A patch that mixes exposed backbone, acidic side chains and small hydrophobic surfaces poses an awkward chemical problem: a binder must cover the greasy parts without burying polar groups that have no partner. Such a patch, on a bacterial Lcl C-terminal domain-containing protein, was the site for this nanobody. Structures and outcomes alike were computed rather than measured, with each change in binding reflecting how a structure predictor rated that mutant's interface.

Target sequence: MKKWVAISLLLLFSMGCSATKEVQVKEIGRTQRFVAYDNGIVKDLTTGLMWAAEDNGGAITWDEAKTYCRNYRVGGYEDWRMPTTEELKGLYNPRFRDPYPLAEGCKGVCHITRFIQLSCCPVWSWDGISEVETFFHFNLGPADWRDQSLETNHPRALPVRNN

Starting nanobody: QVQLVESGGGLVQAGGSLRLSCAASGFTVSNSYGRWYRQAPGKEREWVAAILRFGGTTYYADSVKGRFTISRDNAKNTVYLQMNSLKPEDTAVYYCNVVKVDYDSPSASYWGQGTQVTVSA

Co-folded model of the target and the binder:
Amino acid sequence: MKKWVAISLLLLFSMGCSATKEVQVKEIGRTQRFVAYDNGIVKDLTTGLMWAAEDNGGAITWDEAKTYCRNYRVGGYEDWRMPTTEELKGLYNPRFRDPYPLAEGCKGVCHITRFIQLSCCPVWSWDGISEVETFFHFNLGPADWRDQSLETNHPRALPVRNN
Amino acid sequence: QVQLVESGGGLVQAGGSLRLSCAASGFTVSNSYGRWYRQAPGKEREWVAAILRFGGTTYYADSVKGRFTISRDNAKNTVYLQMNSLKPEDTAVYYCNVVKVDYDSPSASYWGQGTQVTVSA
């Protein structure tokens, strides 16, 4: 494509390289607060955050969860990260009581929108510079996040990104 | 009306391979979670592998990483577990689990009846 010809033909091309990619993302669910898309993203309209629609599906260490979130590419985004404890607390609502089939060995109800599927209720968090590994438990709710007992709690990775 | 049927189990020598199949009927496995669990005699059922709904992402228990591969074939409505480099400690009944996500009604979890895998020394 010639540069001056590209300008006169901008109706056919929106950008200088592969900018005419025709990706359609369908909305497949909506509440007043959350919008779910068929590409595996959930937008939280209250916070402006984007969440993965699903966790990693199994037990994972905190270090591996950080790497999992950093390497997440759903939606074509490259800036996924491990959520903070406060971001996870922001998803918690005891009125979210829809049963979801949890992974074997996981018990209870995860009090989170049914648009986000957790395989177990504890989710790893990273609150910044601290070396303290933290998690938030969607069954127990706003509890002291400094409890690091893992014998019965196998936290998952749930990627988040800024919109 | 929903059914999952596992197949492909059997007796194999250590170092061998087996491929398990989990065929679904009454719903489609597209956009569902696929999972494999196993239970050895006298032990609790343990998770083995998962294939997520989006992006083709897979995740494995440490004990099987690098040896087992989970996959989904939407055209055949089947979830698979390819098991390579089998060890006697892999001996168990293997269960398929599929979670169908539905945004208009509660999500549901379905289990197969299991298929025996026996790995001889």

Numbering runs sequentially along each chain, without an antibody scheme. In the starting model, the nanobody's CDR2 lay against the target loop around Glu54, while CDR3 reached target Ile28, Ala36, Phe115 and Gln117. Framework residues added contacts, including salt bridges to target Glu64 and Glu104. Every mutation below was made in the nanobody, and each mutant was built on and compared with the incumbent, the best design up to that point.

## Mutant 1: positions 33 and 104

With p.Tyr33Arg in CDR1 and p.Asp104Glu in CDR3, the design ranked lower. Tyr33 had rested against target Gln117, while Asp104 only grazed target Arg114. The mutations traded a ring for a flexible cation and lengthened an acid. The mutant could not be placed reliably on the target, so its new contacts were unknown.

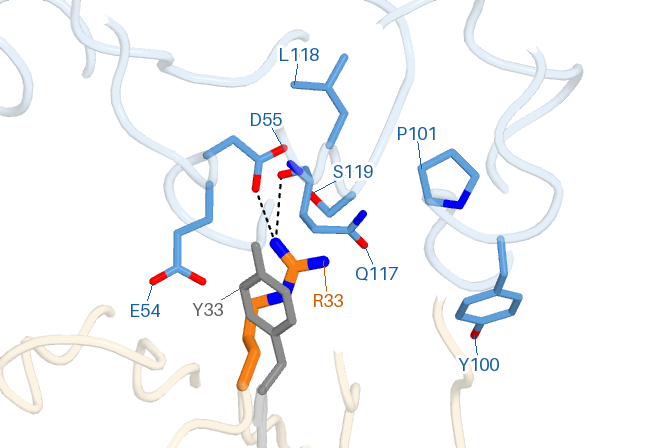
The p.Tyr33Arg site, with the old side chain in gray, the new one in orange and target residues, including Glu54, Tyr100 and Gln117, in blue. Here and below, any dashes link polar atoms that lie close in one sampled model; the discussion ignores those that don't recur across predictions.

## Mutant 2: positions 35 and 53

Predicted binding was greatly reduced by p.Arg35Val in CDR1 together with p.Arg53Tyr in CDR2. Arg35 had only brushed the target around Tyr100 and Pro101. Arg53, however, had formed a salt bridge with target Glu54 and hydrogen bonds to Gln117 and the Ala53 backbone, while its own backbone bonded to Glu54. No dependable complex emerged. Losing that charged network was the likelier cause, though the mutations were not separated.

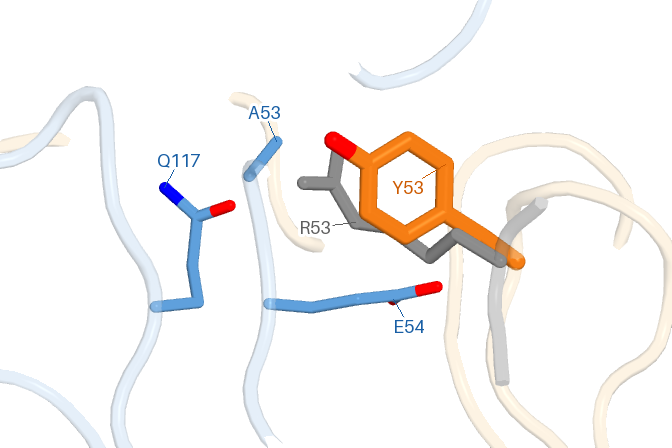
The p.Arg53Tyr mutation, laid onto the earlier design's pose, beside target Ala53, Glu54 and Gln117.

## Mutant 3: positions 103 and 108

The CDR3 pair p.Tyr103Trp and p.Ala108Ser came out behind in the prediction. Tyr103 had nestled against target Ile28, Ala36 and Phe115, and Ala108 had made glancing contact with target Pro101. The larger indole may have fitted that hydrophobic patch poorly, but the mutant's placement was uncertain and the serine could have contributed.

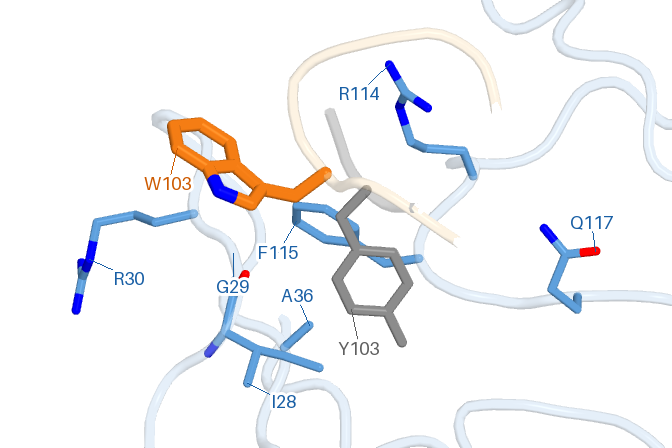
The p.Tyr103Trp site with target Ile28, Ala36, Arg114 and Phe115.

## Mutant 4: position 54

On its own, p.Phe54Tyr in CDR2 ranked far worse. Phe54 had lain against target Asp38, Asn39, Gly40 and Glu54, with a backbone hydrogen bond to the last. Adding just a hydroxyl left the binding mode unresolved. A ring this close to the target's backbone may have had no room for an oxygen at its tip, or no partner for it.

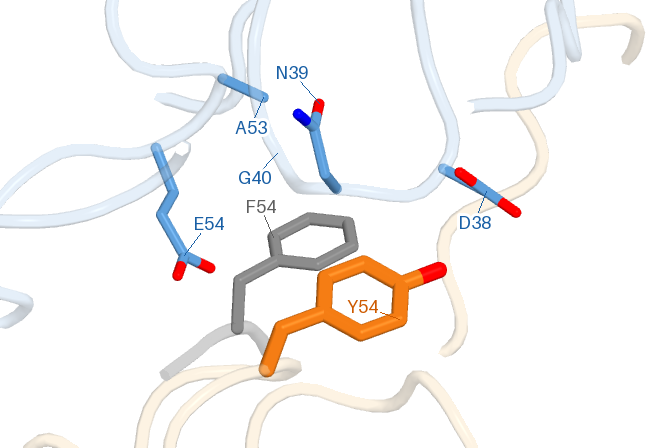
The p.Phe54Tyr mutation, laid onto the earlier design's pose, near target Asp38, Asn39, Gly40 and Glu54.

## Mutant 5: position 53

The single mutation p.Arg53His fell far behind in the prediction. Histidine is shorter than arginine and mostly neutral, so it was unlikely to keep the salt bridge to target Glu54 while also reaching Ala53 and Gln117. No reliable model showed what it did instead, but the result established that changing Arg53 alone could be very costly.

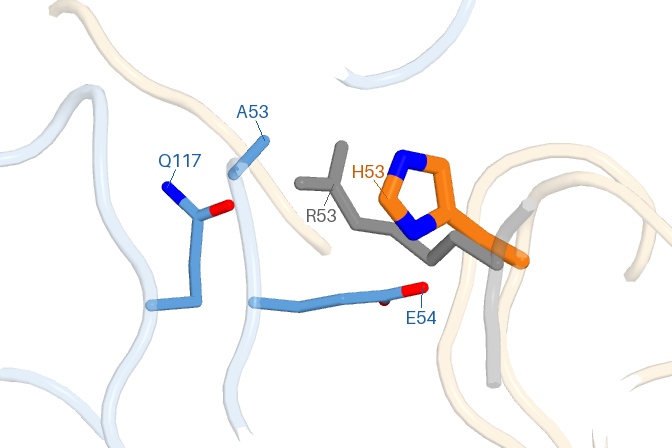
The p.Arg53His mutation, superimposed on the earlier design's pose, with target Ala53, Glu54 and Gln117.

## Mutant 6: positions 33 and 53

Combining p.Tyr33Leu with p.Arg53Ile reduced predicted binding. Both original residues had contacted target Gln117, and neither aliphatic replacement could offer a side-chain hydrogen bond or a charge for target Glu54. The complex was poorly defined, and the contacts did not explain why this pair lost less than histidine alone.

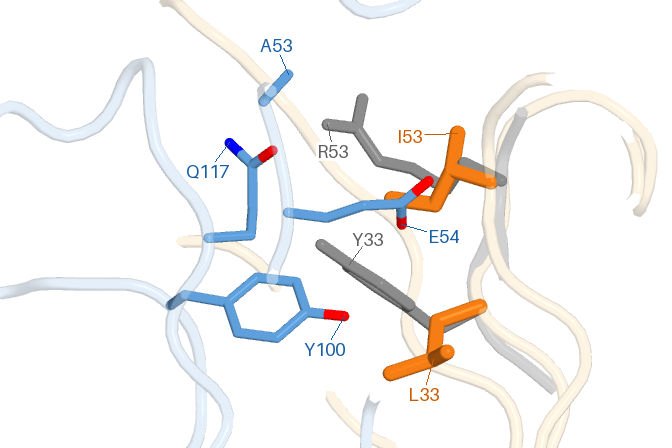
The p.Arg53Ile and p.Tyr33Leu sites with target Ala53, Glu54, Tyr100 and Gln117.

## Mutant 7: positions 33 and 107

A much lower rank followed p.Tyr33Arg with p.Ser107Asn in CDR3. Tyr33 had leaned on target Gln117 and Ser107 on target Tyr100, and the mutant found no convincing placement. The drop exceeded that of mutant 1, which shared the arginine, hinting that the bulkier amide at 107 added a cost.

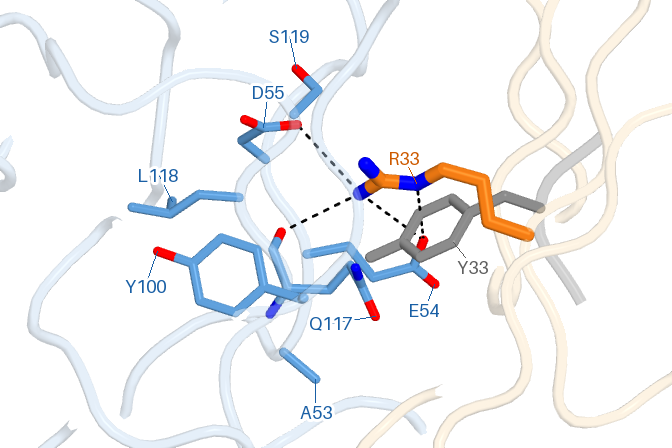
The p.Tyr33Arg site among target Glu54, Asp55, Tyr100 and Gln117.

## Mutant 8: position 101

Predicted binding was sharply reduced by p.Val101Ser in CDR3. Val101 had pressed against target Gln117, and the mutant's position on the target was unsettled. Serine offers less nonpolar surface and lacks valine's branching, so it may have weakened that contact or loosened the loop that carried Tyr103.

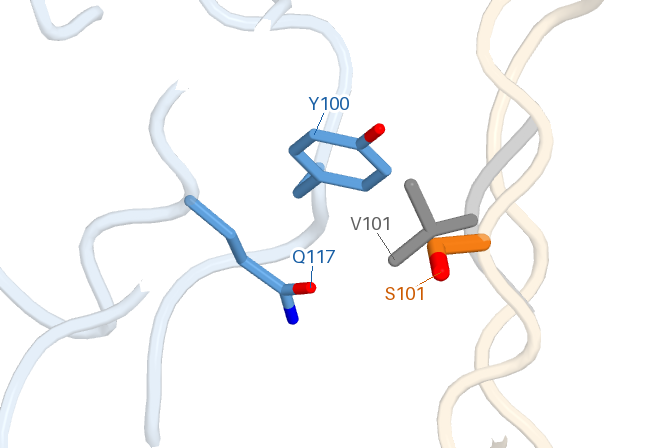
The p.Val101Ser site beside target Tyr100 and Gln117.

## Mutant 9: position 103

The design carrying p.Tyr103Gln ranked far lower. A flexible polar amide replaced the ring that had covered target Ile28, Ala36 and Phe115. Although no trustworthy complex was obtained, the loss was consistent with that patch needing a broad hydrophobic partner.

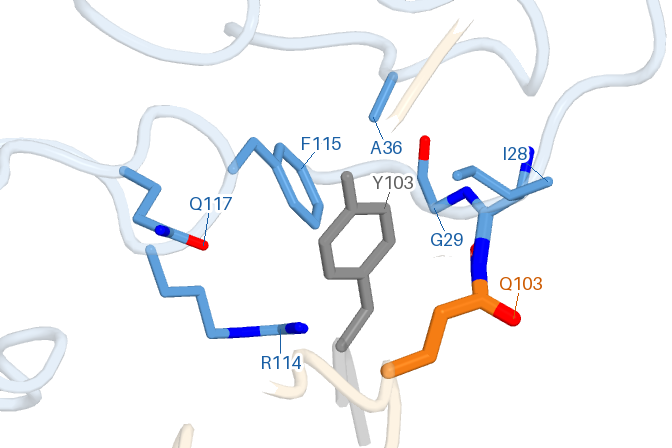
The p.Tyr103Gln site facing target Ile28, Ala36 and Phe115.

## Mutant 10: positions 101 and 109

Two threonines in CDR3, p.Val101Thr and p.Ser109Thr, ranked worse. Val101 had contacted target Gln117, and Ser109 target Pro101, but the new contacts could not be established. Threonine keeps valine's shape while making one branch polar, which might explain a milder loss than with serine, although the second mutation clouded the comparison.

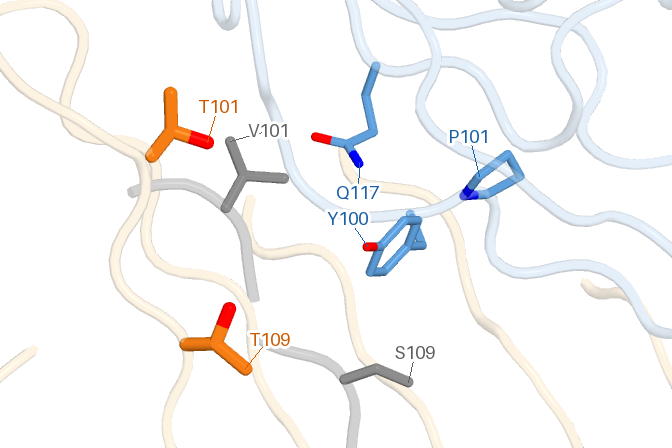
The p.Val101Thr and p.Ser109Thr sites with target Tyr100, Pro101 and Gln117.

## Mutant 11: positions 33 and 103

Together, p.Tyr33Arg and p.Tyr103Trp came out behind in the prediction. They replaced the tyrosines lying against target Gln117 and against the Ile28, Ala36 and Phe115 patch, leaving the docking doubtful. Each had already appeared in a lower-ranking pair, and neither rescued the other.

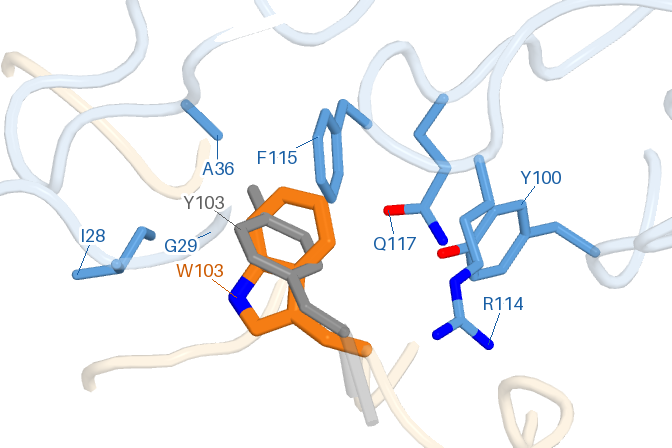
The p.Tyr103Trp site near target Ile28, Gly29, Ala36 and Phe115.

## Mutant 12: position 33

Tested alone, p.Tyr33Arg ranked lower, again without a well-defined complex. Target Glu54 and Asp55 lay nearby, yet the added positive charge apparently did not make up for the ring lost from target Gln117. This mutation could thus have accounted for the losses in mutants 1 and 11, though not for the whole of the larger one in mutant 7.

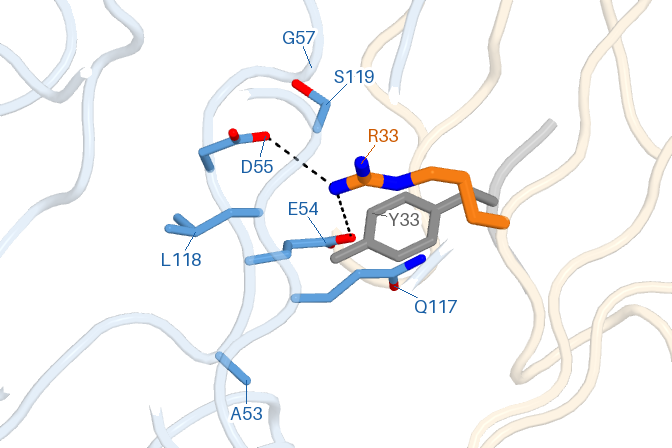
The p.Tyr33Arg site with target Glu54, Asp55, Gln117 and Ser119.

## Mutant 13: positions 53 and 101

Predicted binding was reduced with p.Arg53Lys and p.Val101Ala. Lysine kept the charge suited to target Glu54 but lacked the guanidinium that had also bonded to target Ala53 and Gln117. Alanine shrank the side chain that had met Gln117. Either could have been responsible, and the model was too uncertain to say which.

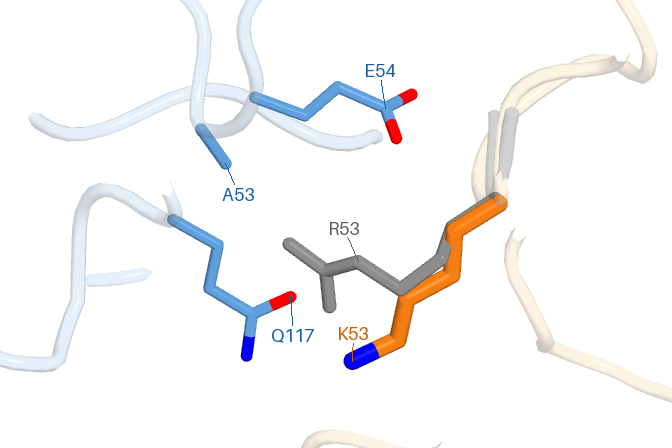
The p.Arg53Lys site beside target Ala53, Glu54 and Gln117.

## Mutant 14: positions 59 and 103

With p.Tyr59Ile in CDR2 and p.Tyr103Phe in CDR3, the design ranked far higher and became the incumbent. Tyr59 had lain along target Gly58, Ala59 and Ile60, hydrogen bonding to the Ala59 backbone, whereas Ile59 touched target Gly57 instead. Phe103 kept the contacts with target Ile28, Ala36 and Phe115, added Gly29, and formed a hydrogen bond from its backbone to target Arg114.

Shedding the hydroxyl may have let the ring settle further into the hydrophobic patch, and the smaller residue at 59 may have let CDR2 shift. Neither mutation was tested alone, so the gain belonged to the pair, and both were carried forward.

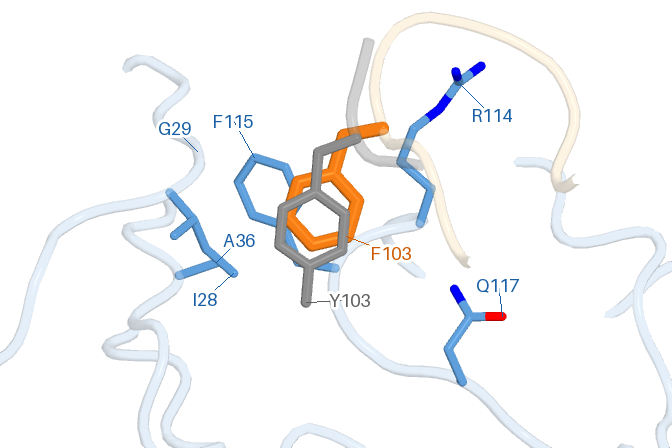
The p.Tyr103Phe site with target Ile28, Gly29, Ala36, Arg114 and Phe115.

## Mutant 15: position 109

Predicted binding was essentially unchanged by p.Ser109Ala, and the mutation was not kept. In the new incumbent, Ser109 no longer made a consistent contact with the target, and neither did alanine. The hydroxyl appeared to contribute little.

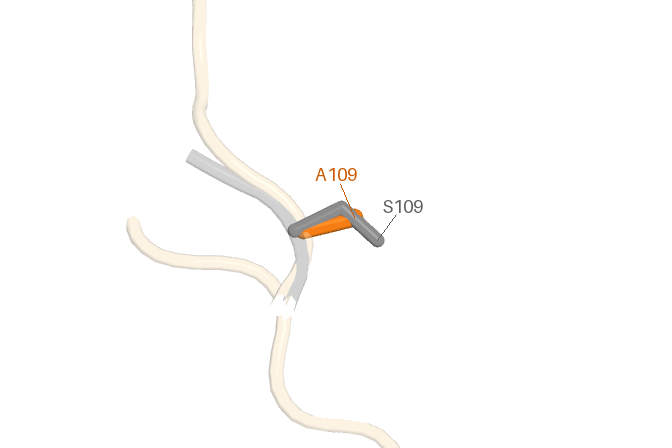
The p.Ser109Ala site, with no target residue close enough to be drawn.

## Mutant 16: positions 53 and 101

The combination of p.Arg53Glu and p.Val101Thr ranked far worse. In the incumbent, Arg53 still bonded to target Ala53 and Glu54, and both it and Val101 touched target Gln117. The mutant had no credible placement. Turning the salt bridge into a meeting of two acids was the probable cause, though the threonine may have added to the loss.

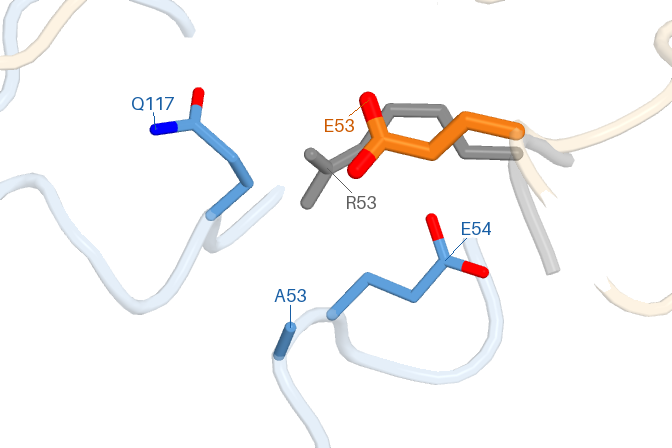
The p.Arg53Glu mutation, laid onto the earlier design's pose, facing target Ala53, Glu54 and Gln117.

## Mutant 17: position 57

Predicted binding was improved by p.Thr57Ile in CDR2, which was carried forward. In the incumbent, Thr57 had only skimmed target Tyr68, while Ile57 sat against both Tyr68 and Tyr72. Isoleucine kept threonine's branching but replaced the hydroxyl with a longer hydrocarbon arm, which plausibly suited the two aromatic rings.

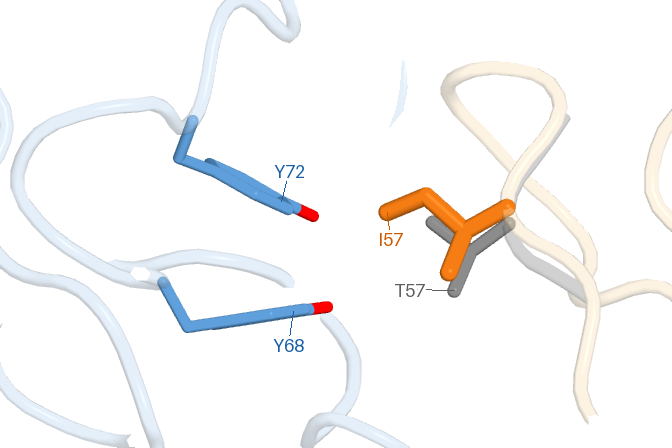
The p.Thr57Ile site beside target Tyr68 and Tyr72.

## The resulting design

The best design overall was mutant 17, carrying p.Thr57Ile, p.Tyr59Ile and p.Tyr103Phe. It came out far ahead of the start in the prediction, although its modelled interface was only moderately confident.

Final nanobody: QVQLVESGGGLVQAGGSLRLSCAASGFTVSNSYGRWYRQAPGKEREWVAAILRFGGITIYADSVKGRFTISRDNAKNTVYLQMNSLKPEDTAVYYCNVVKVDFDSPSASYWGQGTQVTVSA

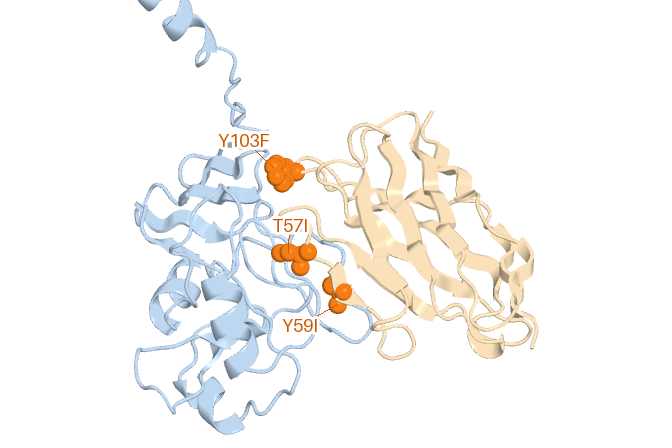
The whole final complex, with the target in pale blue, the nanobody in pale orange and the side chains that differ from the start as orange spheres.

## What this target wants

The predictions favored a polar core flanked by hydrophobic contacts. At the core, target Glu54 was held by a salt bridge from nanobody Arg53, backbone hydrogen bonds from Arg53 and Phe54, and a hydrogen bond from Tyr33, which also covered target Gln117. Nanobody Leu52 lay against target Glu54 and Asn56, and the Phe54 ring against target Asn39 and Gly40.

On the flanks, the favored side chains were phenylalanine at 103 for target Ile28, Gly29, Ala36 and Phe115, and isoleucine at 57 for target Tyr68 and Tyr72. Isoleucine at 59 met target Gly57, though it and Phe103 were supported only as a pair. Valine remained the preferred residue at 101, even without a clear contact in the final model. The small Ser107 ended up against target Pro101, and position 109 tolerated alanine.

The predictions argued against replacing Arg53, since every mutant that did so ranked lower, and against tyrosine at 54, arginine at 33, serine at 101 and glutamine at 103. Tryptophan at 103 and asparagine at 107 also looked unpromising, but were seen only alongside other mutations.